Reading an antibody interface through its mutants: a tutorial

The target is a DNA-binding protein from Thermosphaera aggregans, and this is its sequence: MEKDIEKLKKEIISLIDESTLPVIKEAFYSNPDVEAVMEKLYEQWESNNHAGIPLDYATYEELLLLHKVAKKVVNSPHEELSRSRMRRAMGLPEKTEEKKSGWKRLFKKA
The starting antibody, a heavy-chain and a light-chain variable domain, each numbered sequentially along its own chain: VH: EVQLVESGGSVVQPGRALRLSCAASGITFDEFFKYWVRQAPGKGLEWLGVIMSLADIAYYADSVKGRFTISRDNSKNTLYLQMNSLRIEDTAVYYCAKSIGNSFRRGYYLDVWGQGTTVTVSS VL: QSVLTQPRSVSGSPGQSVTISCTGTSSDIRKRNLHSWYQQHPGKAPKFMIYDVSKRHSGVPDRFSGSKSGNTASLIISGLQAEDEADYYCSSRERILTLVFGGGTQLTVL

Co-folded model of the target and the binder:
């Protein structure tokens, strides 16, 4: 539903972009599924001449994922960040070849 | 020891469906991006699709989009490939594989592969 | 048809060096350093060898190395041994969340 899509986008922005707690943003953007989806949305937003915001390019299922992670992170930000850091530490070393993208500011609230 | 074991390959007629399984041991599957790749007899490797690390969202090659569905059951540490409307050209060894790391950049590197399961589509 | 082009076959004698090329034509493949290499012996599953263009996976002998120049990645095998006789596949990101394999190169050790 179009109404459900707009509601999800507003809630994600409210929970993450409008949060004053850095740990919430860090925990959200360090989630590997969020990282994958946001990079896809950023590339789509750029290829459309930055029309709208990156969330406008998400499918309904991608919005459900982002919203679910946003709610988990808001409810338990330190636990979620610790879980993300533990999982990264058990994988290959996080070296400088993993470049941060600018998409963390794409909710247009800063 | 990390292991992936595919099962469910068989001989089926065109137009039928088949579900493949990939059981993981020695690792928790929800930490990685998970893949299906196939190899037709005498041919090279063909990427079929990927499912997200934690979410039930999958992306597919154009050749199988709409016919194949990737899913998983984290409680069984198992990945699935549902293949519908099978064609003779779907005859192949089917491999599951996992990404080497849990960051998105490392999601393109497949460090552990199963032994494969053979699907033959024949009249 | 693969967007990553590899020679169909290469050969070398024990102790020599061989190079297997992998040339991509898409903008994403050319611009990004996401190349990886897999070795496949007959009847066996592919084995992960090289990632991030040039990094060796754990347990891969030092005689295997990788590089990239322009739109061509290379797998270099020095000190060629009989057990290196196998098929070799390069892989890279074709588009966000999509992966492509080269057509494969059959290495014969004479």
């Amino acid at each position: 539903m179009e109404k459900d899509i707009e509601k999800l986008k507003k809630e994600i922005i409210s929970l993450i972009d409008e949060s004053t707690l850095p740990v919430i943003k860090e925990a959200f953007y360090s989630n590997p599924d969020v990282e994958a989806v946001m990079e896809k949305l950023y590339e789509q937003w750029e290829s459309n001449n930055h029309a709208g915001i990156p969330l406008d390019y998400a499918t309904y299922e991608e919005l459900l994922l982002l919203h679910k992670v946003a709610k988990k992170v808001v409810n338990s930000p330190h636990e979620e960040l610790s879980r993300s850091r533990m999982r990264r530490a058990m994988g290959l070393p996080e070296k400088t070849e993993e470049k941060k993208s600018g998409w963390k500011r794409l909710f247009k609230k800063a | 020891e990390v292991q992936l074991v595919e099962s469910g390959g068989s001989v089926v007629q065109p137009g039928r469906a088949l579900r493949l399984s990939c059981a993981a041991s020695g690792i928790t599957f929800d930490e990685f991006f998970k893949y299906w790749v196939r190899q037709a007899p005498g041919k090279g490797l063909e990427w079929l699709g990927v499912i997200m690390s934690l979410a039930d969202i999958a992306y597919y090659a154009d050749s199988v989009k709409g016919r194949f569905t990737i899913s998983r059951d984290n409680s069984k540490n198992t990945l699935y490939l549902q293949m519908n409307s099978l064609r003779i050209e779907d005859t192949a060894v089917y491999y599951c594989a996992k990404s080497i790391g849990n960051s998105f950049r490392r999601g393109y590197y497949l460090d552990v592969w199963g032994q494969g399961t053979t699907v033959t589509v024949s009249s | 048809q693969s967007v990553l082009t590899q020679p169909r076959s290469v050969s070398g004698s024990p102790g020599q060096s061989v190079t297997i090329s992998c040339t991509g034509t898409s903008s994403d493949i050319r611009k990004r350093n996401l190349h990886s290499w897999y070795q496949q012996h007959p009847g066996k599953a592919p084995k992960f060898m090289i990632y991030d263009v040039s990094k060796r996976h754990s347990g891969v002998p030092d005689r295997f190395s990788g590089s990239k120049s322009g739109n061509t990645a290379s797998l270099i095998i020095s000190g060629l041994q009989a057990e290196d006789e196998a098929d070799y596949y390069c892989s890279s990101r074709e588009r966000i969340l999509t992966l492509v394999f080269g057509g494969g190169t059959q290495l014969t050790v004479l």
Every structure and every binding outcome described here comes out of a computer model; none was measured in a laboratory.

If you have time, could you check for me whether L to Y at position 54 of the heavy chain, in CDR-H2, gives the target a stronger partner than the template, which for now is the starting antibody?
Result: No, a weaker one is predicted, so the template stays as it is. In the template, heavy-chain L54 meets the target through its backbone, which hydrogen-bonds to target D33. Y54 keeps that bond, packs against target P32, D33 and R87, and adds a side-chain hydrogen bond to R87. The cost appears next door: heavy-chain F33 loses its packing on target P32 and A36, and heavy-chain M52 shifts from A36 to V37. The large ring probably gains its own contacts at its neighbors' expense.

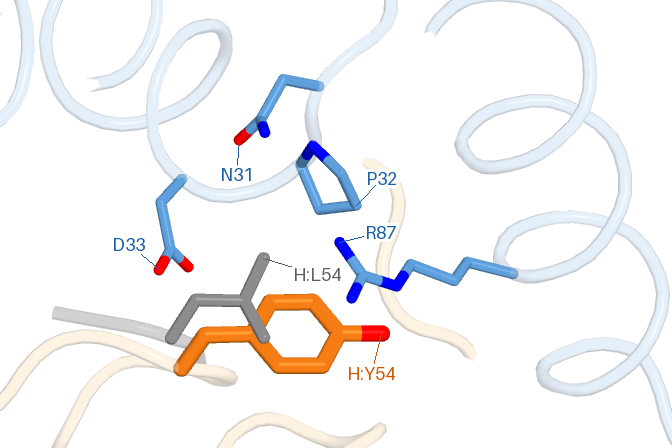
Heavy-chain L to Y at position 54, with the old side chain in gray, the new one in orange and target residues N31, P32, D33 and R87 in blue. Throughout, dashed lines are the polar contacts of just the one model drawn; only those that persist from model to model count as bonds in the text.

Does L to P at the same heavy-chain position, 54, help or hurt?
Result: It hurts, and by a large margin in the prediction; the template is unchanged. The model finds no reliable placement for this mutant on the target, so there are no new contacts to read. What is at stake is the backbone hydrogen bond from position 54 to target D33. Proline stiffens the chain wherever it is inserted, and that is a likely reason for trouble at a position that works through its backbone.

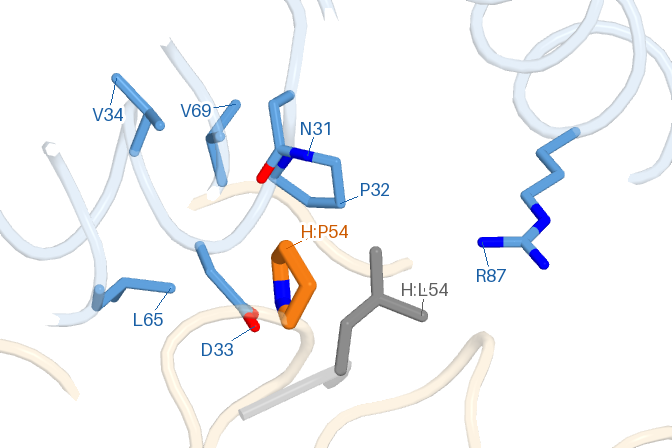
Heavy-chain L to P at position 54, laid onto the template's pose, near target residues P32, D33, L65 and R87.

Would you kindly tell me whether the mutant with L to N at heavy-chain position 54 is a gain or a loss for binding?
Result: Seemingly neither; the model predicts a wash, and the template keeps its leucine. N54 holds the backbone hydrogen bond to target D33. Around it, contacts are traded. Heavy-chain S53 gains a side-chain hydrogen bond to D33, and heavy-chain R106 now reaches the backbone of target L92 and packs on E94. Against that, heavy-chain A55 loses its backbone bond to D33, light-chain R93 loses its salt bridge with target E43, and light-chain L97 no longer packs on K40. Asparagine is close to leucine in size, which may be why the site tolerates it.

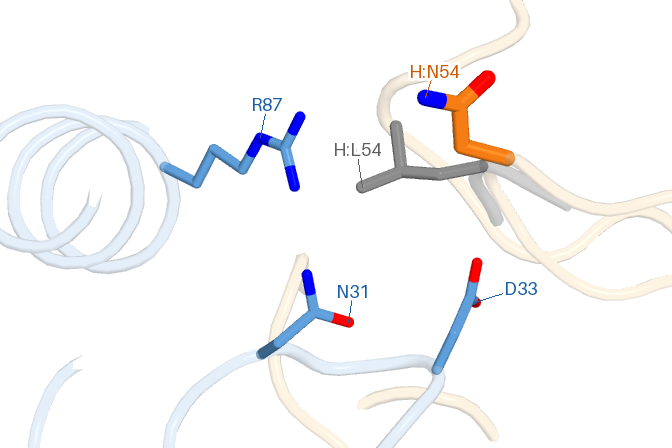
Heavy-chain L to N at position 54, beside target residues N31, D33 and R87.

Could you check whether I to L at position 57 of the heavy chain, also in CDR-H2, gives the target a stronger partner than the template?
Result: Yes, a stronger partner is predicted, and this mutant becomes the new template. I57 packs on target E61, E62 and L65. L57 keeps E62 and L65 but gives up E61, and heavy-chain M52 loses its packing on target A36. The two side chains are equally greasy and equal in size, differing only in where they branch. The contact list is, if anything, shorter than before, so it does not explain the improvement.

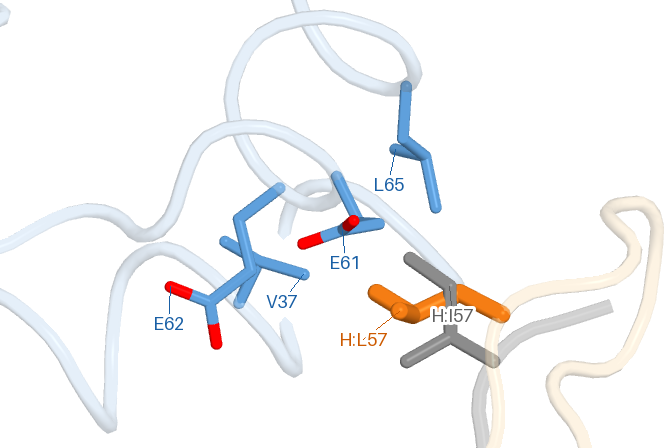
Heavy-chain I to L at position 57, beside target residues V37, E61, E62 and L65.

Does M to N at position 52 of the heavy chain, in CDR-H2, help or hurt?
Result: It hurts badly in the prediction, and the template keeps its methionine. There, M52 packs on target D33, close to A36 and L65. With N52 the model no longer settles on a dependable pose. Asparagine is shorter and carries a polar group where methionine is largely nonpolar, so it is probably a poor substitute beside target residues such as A36 and L65.

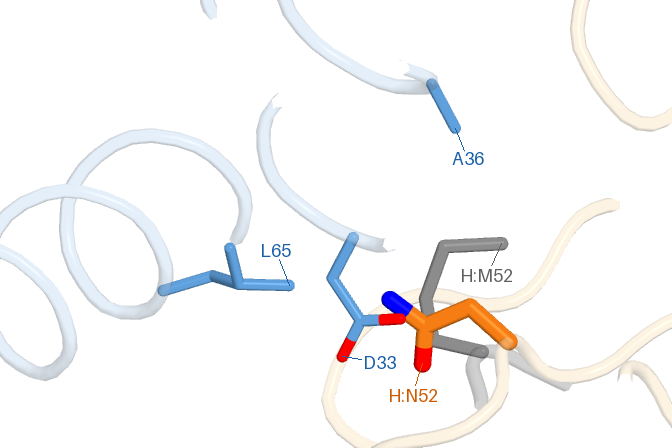
Heavy-chain M to N at position 52, laid onto the template's pose, near target residues D33, A36 and L65.

Would you kindly tell me whether a triple mutant is a gain or a loss: S to A at heavy-chain position 103 in CDR-H3, Y to T at light-chain position 51 in the framework, and I to W at light-chain position 96 in CDR-L3?
Result: Seemingly neither; predicted binding is about equal, and none of the three mutations is carried forward. The antibody sits differently on the target here, so old and new contacts cannot be matched one to one. S103 only skims target E35, whereas A103 packs on Y29 and makes a backbone hydrogen bond to Y42. Y51 packs on target L92, while T51 has no lasting contact. I96 packs on target E39, K40 and E43; W96 packs on Y29, E35 and M38, with a backbone bond to E39. With three mutations and a new pose, no single effect can be isolated.

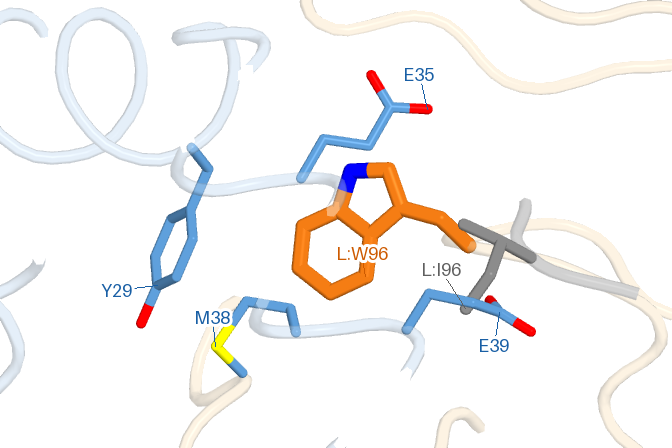
Light-chain I to W at position 96, with the old binder laid onto the new pose, beside target residues Y29, E35, M38 and E39.

Could you check whether M to Y at heavy-chain position 52 gives the target a stronger partner than the template?
Result: No, a much weaker one is predicted, and the template stands. Y52 is far larger than the asparagine tried earlier, yet the model again finds no trustworthy pose, and M52's packing on target D33 has no visible replacement. Size alone therefore does not rescue this position. What tyrosine and asparagine share is a polar group that methionine lacks, which may be part of the problem.

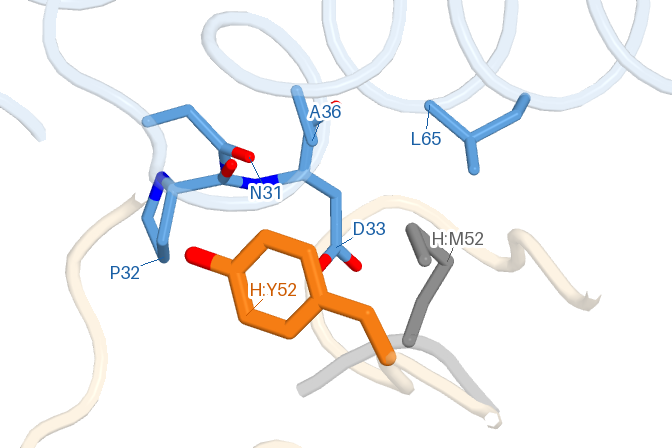
Heavy-chain M to Y at position 52, laid onto the template's pose, near target residues P32, D33, A36 and L65.

Does Y to E at position 59 of the heavy chain, at the far end of CDR-H2, help or hurt?
Result: It hurts, with a large predicted loss, so the template keeps its tyrosine. Y59 does two jobs: it packs on target K40, and its side chain hydrogen-bonds to target E62. E59 yields no reliable pose. Glutamate has no ring to pack with, and it brings a negative charge towards E62, which is negative too; repulsion there is a reasonable suspicion.

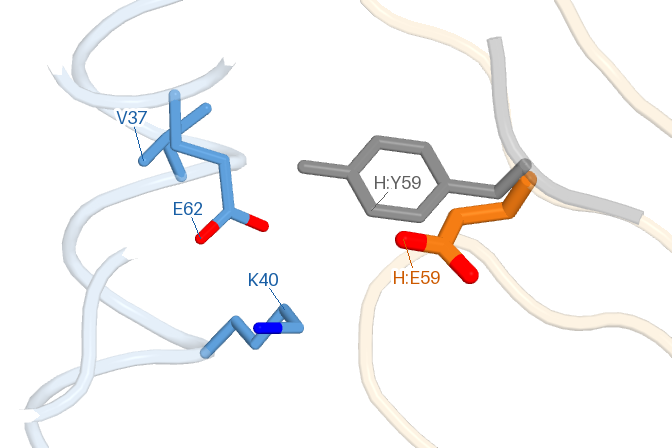
Heavy-chain Y to E at position 59, laid onto the template's pose, near target residues V37, K40 and E62.

Would you kindly tell me whether the mutant with F to G at position 33 of the heavy chain, in CDR-H1, is a gain or a loss?
Result: Seemingly a heavy loss, as the model predicts it, and the template does not change. F33 packs its aromatic ring on target P32 and A36, two small nonpolar residues. Glycine has no side chain, so nothing is left to cover them, and no confident placement of the mutant emerges. Losing that nonpolar surface is the likely cause.

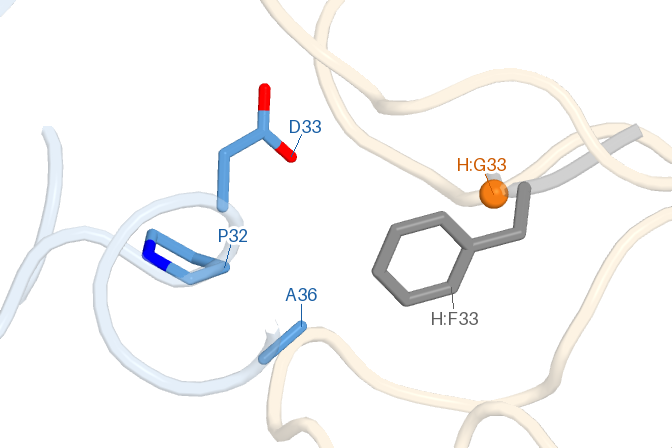
Heavy-chain F to G at position 33, beside target residues P32, D33 and A36.

Could you check whether another triple mutant gives the target a stronger partner than the template: F to W at heavy-chain position 33, M to K at heavy-chain position 52, and D to S at light-chain position 52 in CDR-L2?
Result: No, a far weaker one is predicted, and all three mutations are dropped. In the template, F33 packs on target P32 and A36, M52 packs on D33, and light-chain D52 has no lasting contact with the target. The model cannot place the mutant confidently. Two other replacements of M52 failed by themselves, so lysine, polar and charged, is a plausible contributor. Whether W33 is harmful on its own cannot be told from this mutant.

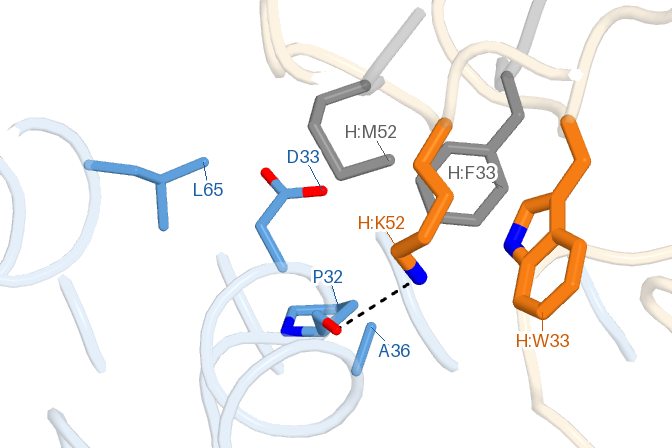
Heavy-chain F to W at position 33 and M to K at position 52, beside target residues P32, D33, A36 and L65.

Do these three together help or hurt: L to W at heavy-chain position 57, N to Q at heavy-chain position 102 in CDR-H3, and D to H at light-chain position 28 in CDR-L1?
Result: They hurt, by a wide predicted margin, and the template is kept. L57 packs on target E62 and L65, N102 packs on R87, and light-chain D28 lies near E43, a residue of the same negative charge. No dependable pose remains after the changes. Tryptophan is much bulkier than leucine and may not fit at position 57, but the three mutations were never separated, so the blame cannot be assigned.

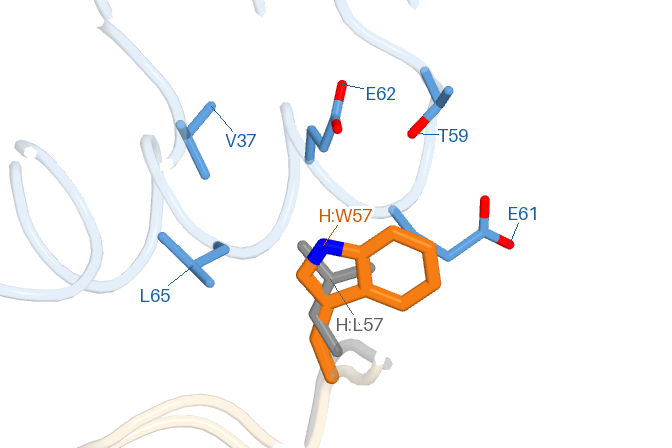
Heavy-chain L to W at position 57, beside target residues V37, T59, E61, E62 and L65.

Would you kindly tell me whether the mutant with S to N at position 53 of the heavy chain, in CDR-H2, is a gain or a loss?
Result: Seemingly neither; the prediction is about level, and the template keeps its serine. S53 packs on target P32 and hydrogen-bonds to D33 through its backbone, and N53 does exactly the same. Both side chains are polar and fairly small, so it makes sense that little changes.

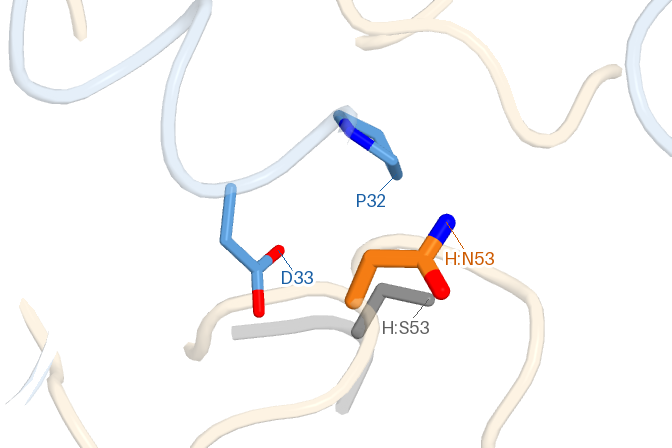
Heavy-chain S to N at position 53, beside target residues P32 and D33.

Could you check whether I to V at position 96 of the light chain, in CDR-L3, gives the target a stronger partner than the template?
Result: Yes, a much stronger partner is predicted, and V96 joins the template. Both side chains pack on target E39, K40 and E43, but the mutant adds a backbone hydrogen bond from position 96 to E43. Meanwhile light-chain R32 and R93 both lose their salt bridges with E43. Valine is slightly smaller, which may let the backbone come closer. Even so, one bond gained against two salt bridges lost does not fully account for so large an improvement.

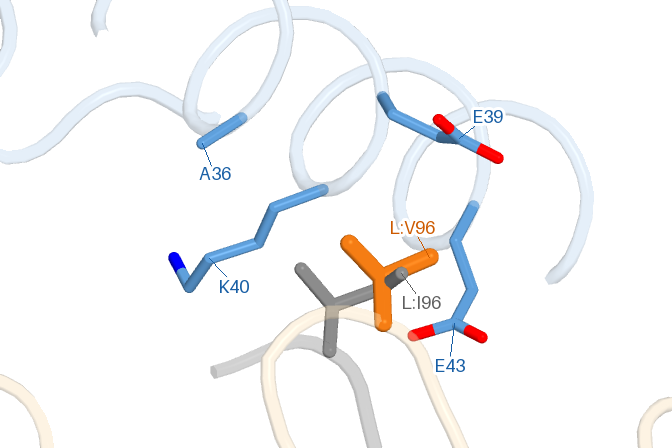
Light-chain I to V at position 96, beside target residues A36, E39, K40 and E43.

Do L to I at heavy-chain position 54, L to V at heavy-chain position 57 and S to N at heavy-chain position 103 help or hurt when made together?
Result: They hurt, according to the prediction, and the template remains. L54 in this template packs on target P32, D33 and R87; I54 keeps the backbone bond to D33 but packs only on R87. At position 57, packing on target E62 is exchanged for E61, with L65 retained. Position 103 stays at the fringe either way. Heavy-chain Y59 gains packing on E62 and light-chain R93 regains its salt bridge with E43, while heavy-chain S53 loses P32. The thinner packing around P32 may matter, but the mutations cannot be judged separately.

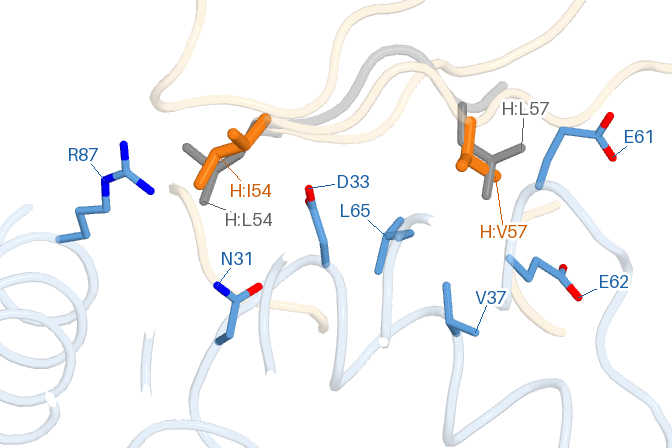
Heavy-chain L to I at position 54 and L to V at position 57, beside target residues D33, E61, E62, L65 and R87.

Would you kindly tell me whether this triple mutant is a gain or a loss: N to G at heavy-chain position 102 and R to Y at heavy-chain position 106, both in CDR-H3, with V to T at light-chain position 96?
Result: Seemingly a gain; stronger binding is predicted, and all three mutations enter the template. G102 gives up N102's packing on target R87. R106 had packed on target L92 and bonded to the backbone of P93, whereas Y106 makes a side-chain hydrogen bond to E94. T96 still packs on E39 and K40 and keeps its backbone bond to E43, now joined by a side-chain bond to the same residue. Light-chain R93 also regains its salt bridge with E43. Threonine's hydroxyl can hydrogen-bond where valine cannot, which may help, though the three mutations share the credit.

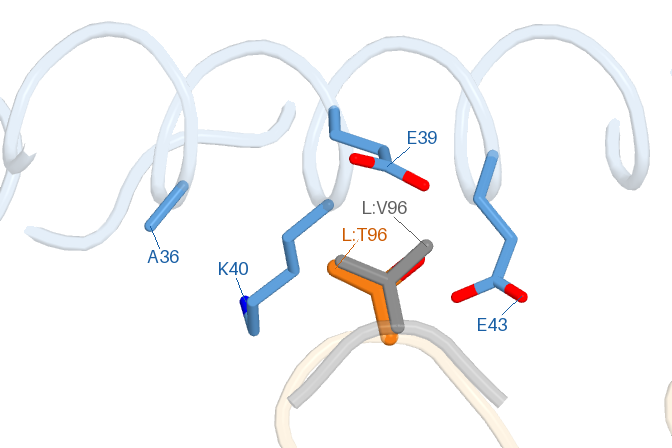
Light-chain V to T at position 96, beside target residues A36, E39, K40 and E43.

Could you check whether F to L at position 33, M to R at position 52 and S to Q at position 103, all in the heavy chain, together give the target a stronger partner than the template?
Result: No, a far weaker one is predicted, and the template is untouched. F33 packs on target P32 and A36, M52 on D33 and A36, and S103 has only glancing contact. The mutant has no confident pose. Arginine puts a charged group where methionine was nonpolar, in line with the other failures at position 52. Leucine is nonpolar but lacks phenylalanine's ring; its own effect stays hidden in the combination.

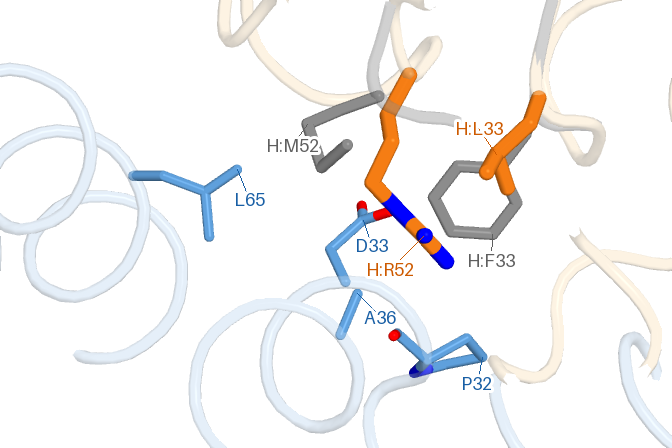
Heavy-chain F to L at position 33 and M to R at position 52, beside target residues P32, D33, A36 and L65.

Does S to Y at position 53 of the heavy chain help or hurt?
Result: It hurts in the prediction, and serine stays. Y53 keeps the packing on target P32 and the backbone bond to D33, and it adds packing on R87. However, neighboring heavy-chain L54 loses its packing on P32 and D33. Asparagine was tolerated here, so the bulk of the ring, crowding its neighbor, is the likelier fault.

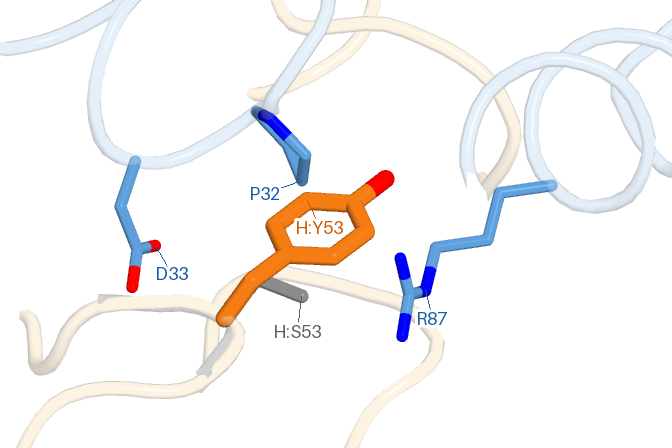
Heavy-chain S to Y at position 53, beside target residues P32, D33 and R87.

The best design overall is therefore the template carrying L57, G102 and Y106 in the heavy chain and T96 in the light chain, predicted to bind far better than the starting antibody: VH: EVQLVESGGSVVQPGRALRLSCAASGITFDEFFKYWVRQAPGKGLEWLGVIMSLADLAYYADSVKGRFTISRDNSKNTLYLQMNSLRIEDTAVYYCAKSIGGSFRYGYYLDVWGQGTTVTVSS VL: QSVLTQPRSVSGSPGQSVTISCTGTSSDIRKRNLHSWYQQHPGKAPKFMIYDVSKRHSGVPDRFSGSKSGNTASLIISGLQAEDEADYYCSSRERTLTLVFGGGTQLTVL

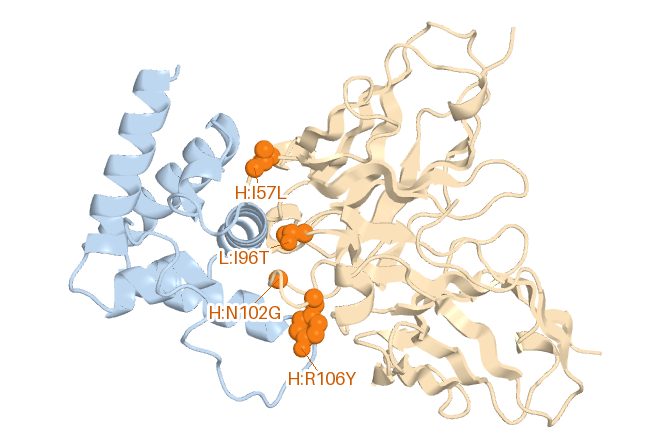
The whole final complex, with the target in pale blue, the binder in pale orange and the side chains that differ from the start as orange spheres.

What does this target want from a binder? The predictions favor a nonpolar center in the heavy chain. F33 covers target P32 and A36, and removing its side chain is predicted to be ruinous; W and L there were tried only alongside other mutations. M52 sits beside D33 and A36, and every replacement tried, N and Y alone, K and R in combinations, goes with a large predicted loss. Next to it, the backbone of positions 53 to 55 holds D33. Small side chains suit position 53, leucine or asparagine serves at 54, and tyrosine at either place or proline at 54 is best avoided.

At the edges, the target's acidic residues set the terms. Heavy-chain position 57 favors leucine over isoleucine against E62 and L65. Heavy-chain Y59 suits K40 and E62 with its ring and its hydrogen bond, and a negative charge there is to be avoided. Light-chain position 96 favors a compact side chain beside E39, K40 and E43: valine is predicted to beat isoleucine clearly, and threonine does well in company with two other mutations. Light-chain R93 offers a positive charge to E39 and E43, although its salt bridge comes and goes between models. Heavy-chain Y106, facing E94, and G102 belong to a successful combination, but their separate worth remains open.